# Interface variants of an antibody Fv against Halodesulfovibrio acylphosphatase

The starting design is an antibody Fv modelled against a helix of Halodesulfovibrio acylphosphatase and a segment near the enzyme's C-terminus.

Target sequence: MARQRYIVTGKVQGVGFRYWTHHTAFSLGLHGWVRNLPDGSIELVADGDISTLQQFEEELWQGPIKGQVATVTPCDTNLREPLSGFSMH

Starting design: VH: QVQLVQSGAEVKKPGSSVKVSCKASGGNFDDYDISWVRQAPGQGLEYLGYIVPMFDIIRYNQKFKGRVTITADKSTSTAYMELSSLRSEDTAVYYCARSTEEYNPYNPLRYWGQGTMVTVSS VL: DVVMTQSPLSLPVTLGQPASISCRSSQSLLDDDGNNRLYWFQQRPGQSPRRLIYKGSNRDSGVPDRFSGSGSGTDFTLKISRVEAEDVGVYYCMQKLNFPLTFGQGTKLEIK

Predicted complex (target, then binder):
């Protein structure tokens, strides 16, 4: 089990990205959350096995049909609290 | 008013397929997900899978992998579930159900169709 | 898959008396926002299921206040404070913390 934080840039707010992320992560069995950032990007954290996180990262590059993803950047995270479900913040 | 209207009852032979329709009205078809749930006579509820029409996200319960196909037609606000290679064990009432509106994944199965009886007999 | 276990499976009740239905999950249903991803449904004879309770304890609109949901984590209860004739049917718990969604076996409530 691993935890990965991502920052997603592009035309990603106001296009249903968080709703799409919830459903994509939920169906993969990932736990975590997703939120909009003030600068127009998306931040998310996902817990799962490494192969599932790799699949999820590939899905993030696609995003929802209405969005246009420019970058998906894996980042370090200091979050230590247990994650359960996949929430939209 | 939200309404889900399903296609009529079907009698099928083993080895064939069935396709059940679910026409939704009330609200915007892109704003919710639609699930399929079945119930064999005298038994409990069993989840088949769902579709999110806005994103063309389709997910199946692994128990039915390869036999169930879920689709939607946005122009008619209609979801479909097709079950192939039918067996007598597939005899059940098939329900569609939808979430509440507008990007809210936390309120599943809020509104239900009337159900479609599928009988598989030789 | 998350296993949902209901008890009792058959619940005969005297009209006007309280009823209590238990649901236990094989893992915690509490999400990170403190919400229990647990739902209760009623299925009257010959009818489609009807959602009664969402997220553990919230009644849907149109559901009488004699129905209440409680519990957290792995143990949940649906209570009917005073059973009425229209309450006859089968009650199911369901979880949506993890895919696929899974239901309990059902509890058949009857008037004795």
């Amino acid at each position: 089990m691993a935890r990965q934080r991502y920052i997603v840039t592009g035309k990603v707010q106001g296009v249903g990205f968080r709703y799409w992320t919830h459903h994509t992560a939920f169906s993969l069995g990932l736990h975590g959350w997703v939120r909009n950032l003030p600068d127009g990007s998306i931040e998310l954290v996902a817990d799962g096995d490494i192969s599932t996180l790799q699949q999820f990262e590939e899905e993030l590059w696609q995003g929802p049909i209405k969005g246009q993803v420019a970058t998906v950047t894996p980042c370090d995270t200091n979050l230590r609290e247990p994650l359960s479900g996949f929430s939209m913040h | 008013q939200v309404q889900l209207v399903q296609s009529g009852a079907e009698v099928k032979k083993p080895g064939s397929s069935v396709k059940v329709s679910c026409k939704a009205s009330g609200g915007n078809f892109d704003d919710y997900d639609i699930s399929w749930v079945r119930q064999a006579p005298g038994q409990g509820l069993e989840y088949l899978g769902y579709i999110v029409p806005m994103f063309d996200i389709i997910r199946y319960n692994q128990k039915f992998k390869g036999r169930v196909t879920i689709t939607a037609d946005k122009s008619t606000s209609t979801a479909y579930m097709e079950l192939s290679s039918l067996r007598s064990e597939d005899t059940a009432v098939y329900y569609c159900a939808r979430s509440t509106e507008e990007y809210n994944p936390y309120n599943p199965l809020r509104y239900w169709g009337q159900g479609t009886m599928v009988t598989v007999s030789s | 898959d998350v296993v949902m276990t209901q008890s009792p499976l058959s619940l005969p009740v005297t009209l006007g008396q309280p009823a209590s239905i238990s649901c236990r999950s094989s893992q915690s249903l509490l999400d990170d926002d403190g919400n229990n991803r647990l739902y209760w449904f009623q299925q009257r004879p010959g009818q489609s299921p009807r959602r009664l309770i969402y997220k553990g304890s919230n009644r849907d609109s149109g559901v009488p206040d004699r129905f209440s949901g409680s519990g957290s984590g792995t143990d949940f209860t649906l209570k009917i404070s005073r059973v009425e004739a229209e309450d006859v049917g089968v009650y199911y718990c369901m979880q949506k913390l993890n895919f696929p969604l899974t239901f309990g076996q059902g509890t058949k409530l009857e008037i004795k």

Numbering runs sequentially along each chain and follows no antibody scheme. Heavy-chain CDR-H2 and CDR-H3 cover the helix around target Y19, W20, H22, H23 and S27. Light-chain CDR-L3 gathers around target F26, while CDR-L1 follows the target from L83 to H89.

Each candidate makes one or two swaps in the running best, which is initially the starting design. All structures and effects described here are predictions from a model, and none has been checked by experiment.

## The light-chain loops at target F26 and S84

The first candidate carries light-chain L97D, replacing a CDR-L3 leucine that rests on target G85. Computed binding goes down. The aspartate hydrogen-bonds to target S84, and light-chain R37 gains bonds to target S84 and S87, but light-chain L30 and D32 lose their backbone bonds to S84. The new polar contacts seem a poor exchange for the original fit of CDR-L1.

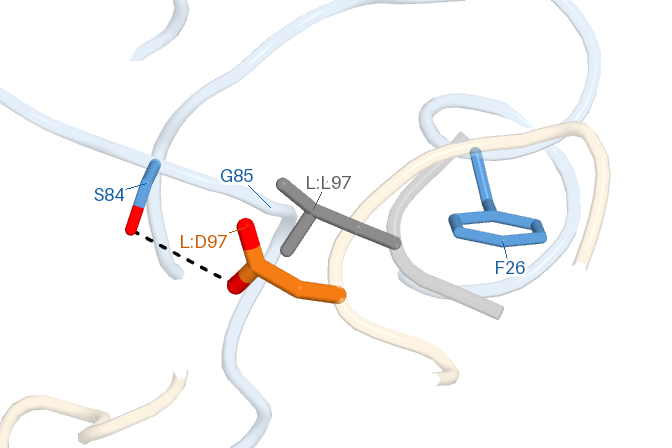
Light-chain L97D near target F26, S84 and G85, with the old side chain gray, the new one orange and target residues blue. In every panel, a dashed line is a polar contact in that particular model; some don't hold up in repeat predictions, and the text doesn't count them.

Light-chain K96S shortens the neighboring lysine, which lies against target F26. This lowers computed binding. Serine only grazes the ring, and heavy-chain Y50 now packs on it. A small polar group may be a poor neighbor for phenylalanine, although the contacts do not settle the cause.

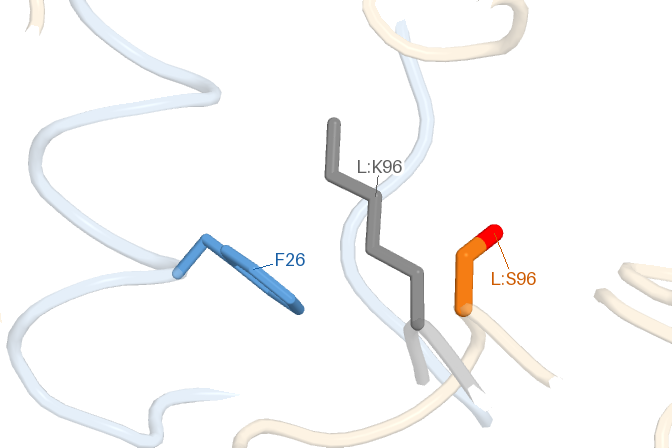
Light-chain K96S beside target F26.

The next candidate pairs light-chain D32R and L101A. The aspartate packs against target L83 and S84 and hydrogen-bonds to the S84 backbone, while the leucine touches target F26. With both swaps, computed binding falls. The arginine reaches target W33 and H89 instead and forms a salt bridge with target E81, and the alanine makes no lasting contact. Leaving either original site could account for the decline.

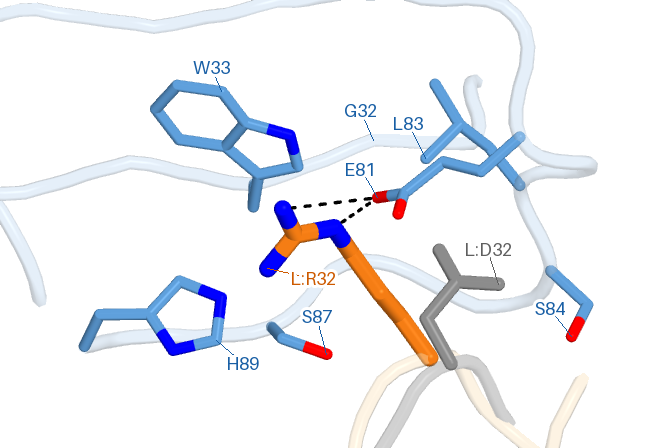
Light-chain D32R among target G32, W33, E81, L83, S84, S87 and H89.

## The helix face and the CDR-L1 edge

Heavy-chain P105H replaces a CDR-H3 proline nestled against target Y19, H22 and M88. Computed binding drops sharply. The model cannot place this candidate with confidence, so its contacts are unknown. Proline is compact and restricts the backbone, and histidine plausibly disturbs both the fit and the shape of the loop.

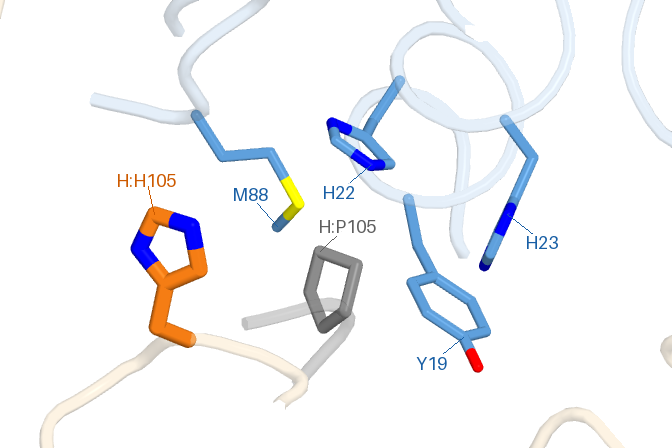
Heavy-chain P105H, laid onto the pose of the running best, with target Y19, H22, H23 and M88.

Heavy-chain Y50H comes with light-chain D33Y. The original tyrosine packs on and hydrogen-bonds to target H23, and the aspartate bonds to target S87 and H89. Computed binding stays about level. The new histidine only brushes target S27, the new tyrosine leans on target H89, and CDR-L1 loses part of its hold on target S84. Either the lost bonds contribute little or new packing offsets them.

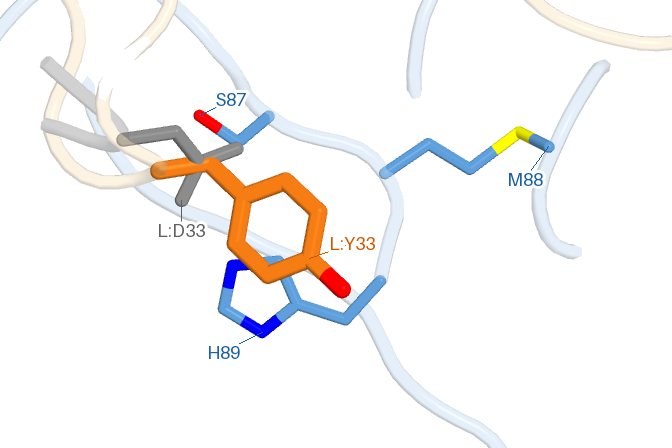
Light-chain D33Y with target S87, M88 and H89.

In CDR-H2, heavy-chain V52H enlarges a valine that sits against target H23. Computed binding goes down, even though the histidine keeps that contact and adds packing and a hydrogen bond to target Y19. Across the interface, light-chain D32 loses its packing and backbone pairing with target S84, which suggests that the larger ring shifts how the Fv sits.

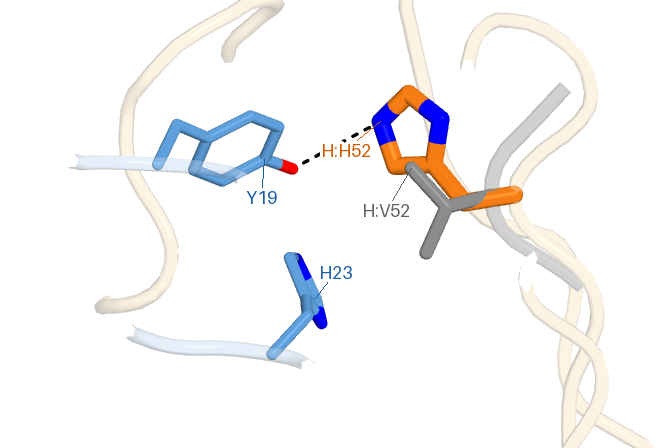
Heavy-chain V52H beside target Y19 and H23.

Heavy-chain N104L alters a CDR-H3 asparagine in only marginal contact with target Y19. There is little change in computed binding. The leucine finds no steady partner, while heavy-chain P105 loses target Y19 and heavy-chain Y106 loses its bond to the target M88 backbone. A hydrophobic side chain apparently has nothing to settle against here.

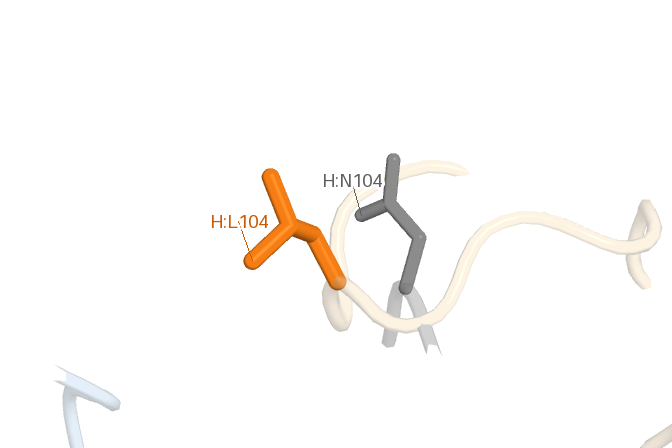
Heavy-chain N104L, with no target residue near enough to draw.

Light-chain D31R reverses the charge of a CDR-L1 residue that skims target S84 and S87. The swap sends computed binding down, and no reliable pose emerges. Arginine may be too long for this spot beside the target backbone, but there are no contacts to confirm that.

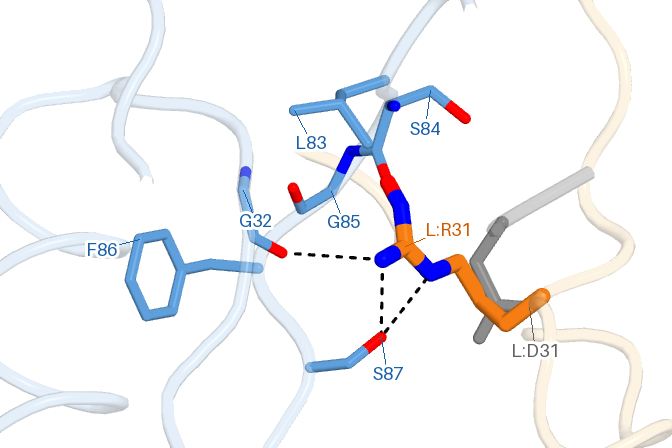
Light-chain D31R with target G32, L83, S84, G85, F86 and S87.

Two aspartates become serines in heavy-chain D31S and light-chain D33S. The first hardly reaches target Y19, and the second hydrogen-bonds to target S87 and H89. Computed binding holds roughly steady. Heavy-chain S31 remains peripheral, and light-chain S33 keeps the bond to H89 but not to S87. Neither negative charge appears essential, at least when both are removed together.

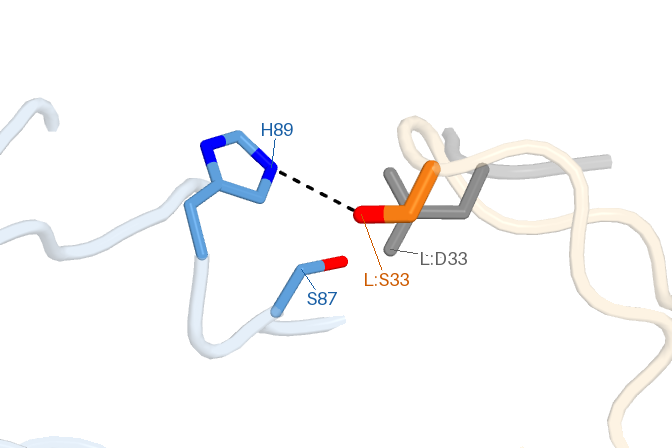
Light-chain D33S beside target S87 and H89.

## CDR-H2 at target K66, Y19 and H23

Heavy-chain M54D puts an acid in place of a methionine that packs against target K66. Computed binding goes up, and this candidate becomes the running best. The aspartate forms a salt bridge with the lysine. A complementary charge probably suits this positively charged side chain better than nonpolar contact does.

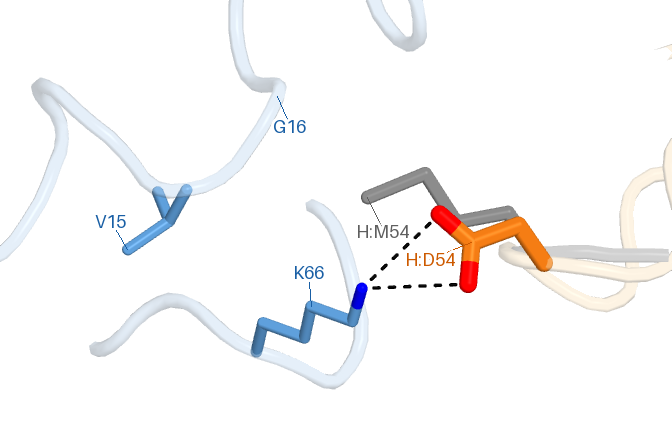
Heavy-chain M54D with target V15, G16 and K66.

On that background, heavy-chain V52L lengthens the valine, which now touches both target Y19 and H23. The result is lower computed binding. Leucine meets the same residues, so the contacts offer no explanation. Taken with the histidine result, this suggests a space better fitted to a compact side chain.

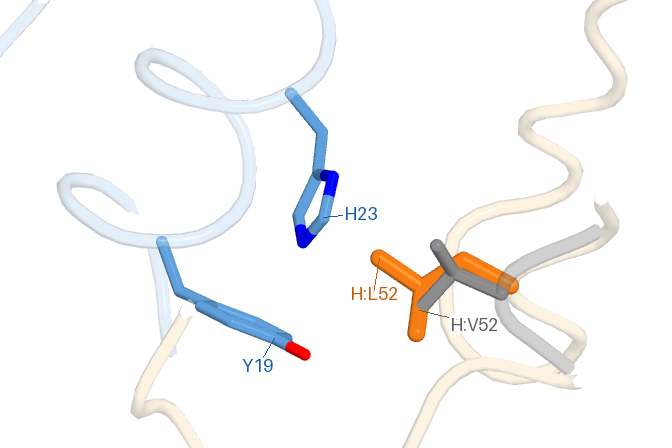
Heavy-chain V52L beside target Y19 and H23.

Heavy-chain V52F is combined with light-chain K96A, changing the valine on target Y19 and H23 and the lysine on target F26. Computed binding declines. Phenylalanine touches only H23, alanine scarcely reaches F26, and heavy-chain Y50 loses its packing and hydrogen bond to target H23. Crowding by the new ring would fit the other swaps at heavy-chain position 52, but this pair does not separate the two effects.

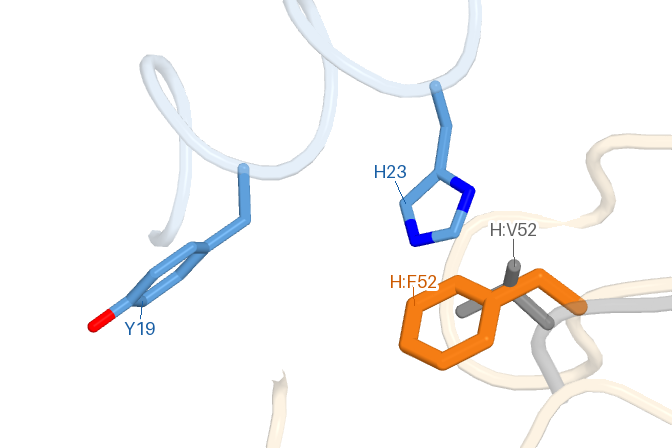
Heavy-chain V52F beside target Y19 and H23.

## Target G85 to S87 and the helix from W20 to S27

Heavy-chain N104S and light-chain D31H change two residues at the fringe of contact, near target Y19 and S84 respectively. Together they raise computed binding, and both join heavy-chain M54D in the running best. The histidine packs against target G85 and S87, while the serine stays marginal. Heavy-chain D33 gains a hydrogen bond to target Y19, and light-chain D33 loses its bond to target S87. The histidine's packing is a plausible contributor, though neither swap is tested alone.

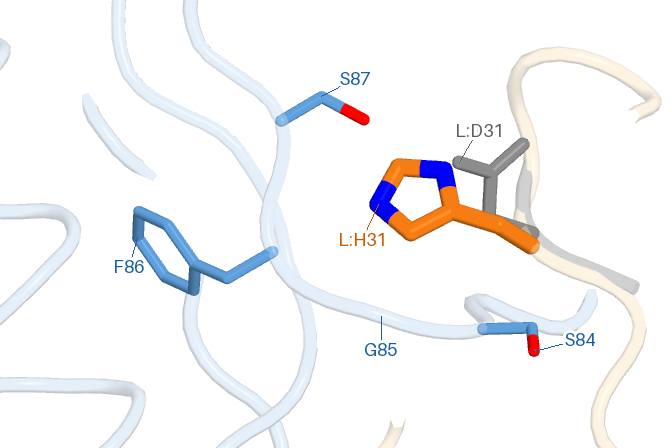
Light-chain D31H with target S84, G85, F86 and S87.

Heavy-chain I57S replaces a CDR-H2 isoleucine lying across target W20 and H23. Computed binding goes down. Serine holds no stable contact, and heavy-chain V52 and D56 lose their packing on target Y19 and I65 respectively. The isoleucine likely provides nonpolar cover for the tryptophan and helps seat the surrounding loop.

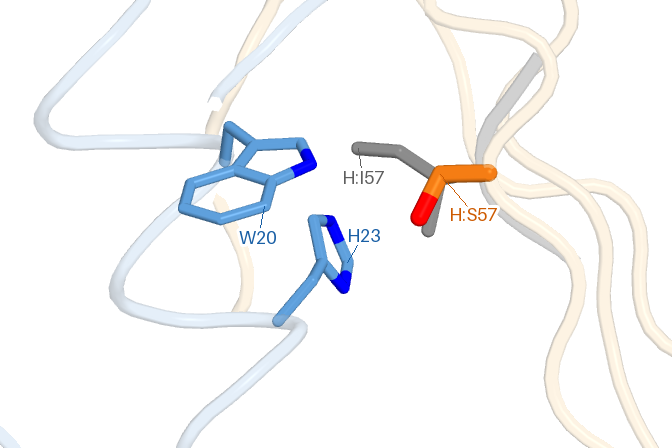
Heavy-chain I57S beside target W20 and H23.

Light-chain K96A now appears alone, trimming the lysine that rests on target F26. Computed binding rises, and the swap is carried into the running best. Alanine makes only glancing contact, but heavy-chain Y50 moves its packing from target H23 to F26 and S27 and bonds to the H23 backbone. Heavy-chain D33 and V52 lose contact with target Y19.

Removing a charge beside an aromatic ring may help. Extra room cannot be the whole explanation, since serine here also brings heavy-chain Y50 onto target F26 yet lowers computed binding. The difference could lie in alanine's nonpolar character or in the swaps adopted in between.

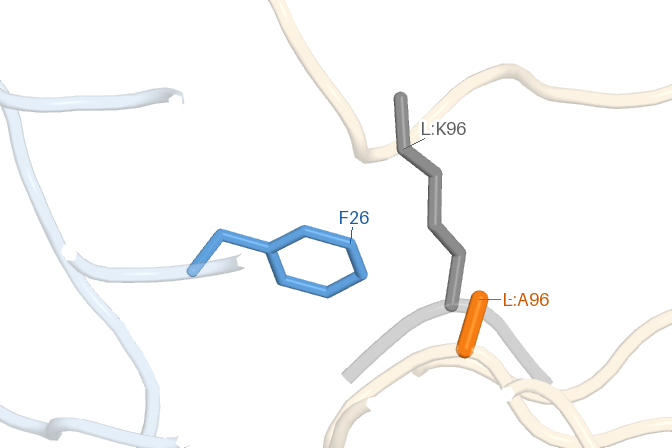
Light-chain K96A beside target F26.

Heavy-chain I57N exchanges the isoleucine, now packed on target W20, for a polar residue of similar size. This takes computed binding down. Asparagine merely skirts target W20, H23 and T24, and heavy-chain Y50 slips from target F26 and S27 back to H23. As with serine, the likely cost is the loss of hydrophobic contact with the tryptophan.

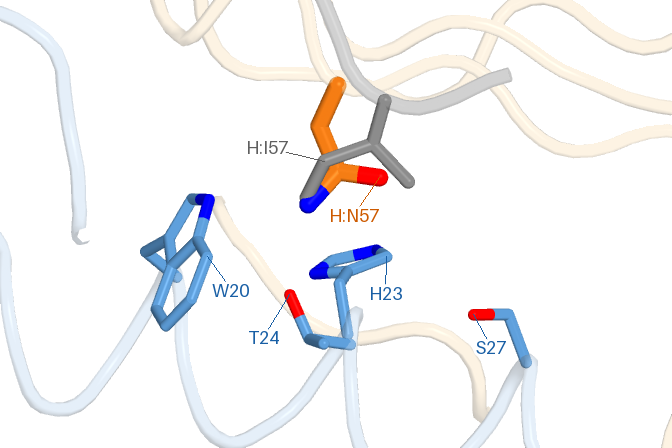
Heavy-chain I57N with target W20, H23, T24 and S27.

Heavy-chain Y50L removes the tyrosine that bonds to the target H23 backbone and packs on target F26 and S27. Computed binding is essentially unchanged, and the running best keeps its tyrosine. Leucine packs on target H23, as does heavy-chain D33, while light-chain H31 and L97 gain contact with target S87 and G85 respectively. This redistributed packing may make up for the missing ring.

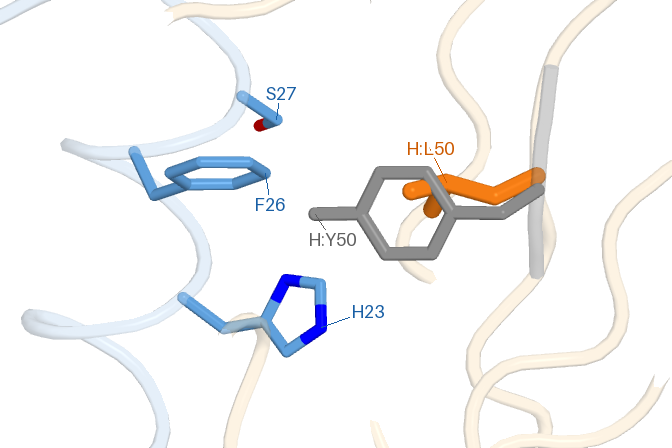
Heavy-chain Y50L with target H23, F26 and S27.

## The whole interface

The best design overall carries heavy-chain M54D and N104S with light-chain D31H and K96A. Its computed binding is far above that of the starting design, and its interface is predicted with confidence.

Final design: VH: QVQLVQSGAEVKKPGSSVKVSCKASGGNFDDYDISWVRQAPGQGLEYLGYIVPDFDIIRYNQKFKGRVTITADKSTSTAYMELSSLRSEDTAVYYCARSTEEYSPYNPLRYWGQGTMVTVSS VL: DVVMTQSPLSLPVTLGQPASISCRSSQSLLHDDGNNRLYWFQQRPGQSPRRLIYKGSNRDSGVPDRFSGSGSGTDFTLKISRVEAEDVGVYYCMQALNFPLTFGQGTKLEIK

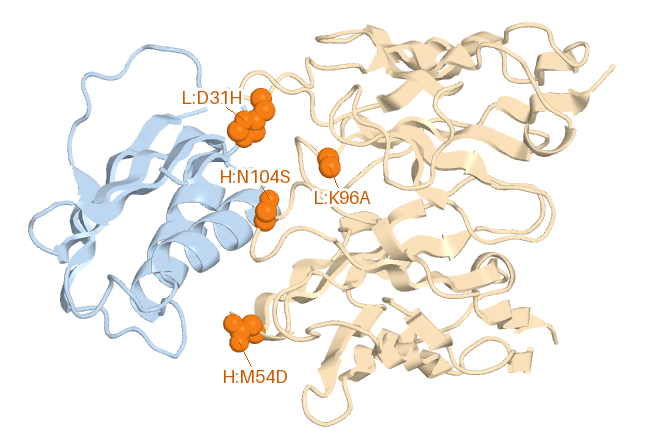
The final complex, with the target pale blue, the binder pale orange and side chains that differ from the start as orange spheres.

The predictions favor a binder that covers the target helix with nonpolar and aromatic side chains. Heavy-chain F55 and Y103 meet target Y19, and heavy-chain F55 and I57 meet target W20. Heavy-chain Y50, P105 and Y106 surround target F26 together with light-chain F99 and L101. Among the residues tried, the heavy chain does best with compact valine at 52, hydrophobic isoleucine at 57 and proline at 105, whereas position 50 also accepts leucine. Alanine is preferred to lysine at light-chain 96 in the final setting.

Along target L83 to F86, the favored contacts involve the target backbone. Light-chain L30 and D32 hold target S84, and light-chain H31 lies on target G85 and bonds to the F86 backbone. That histidine is supported only in combination with heavy-chain S104. An aspartate is favored at heavy-chain 54, near target K66, although the salt bridge it first makes is not among the final model's contacts.

The predictions disfavor added bulk at heavy-chain 52, polar residues at heavy-chain 57, histidine in place of the heavy-chain proline at 105, and arginine at light-chain 31. They also argue against gaining hydrogen bonds at the expense of the fit between CDR-L1 and target S84.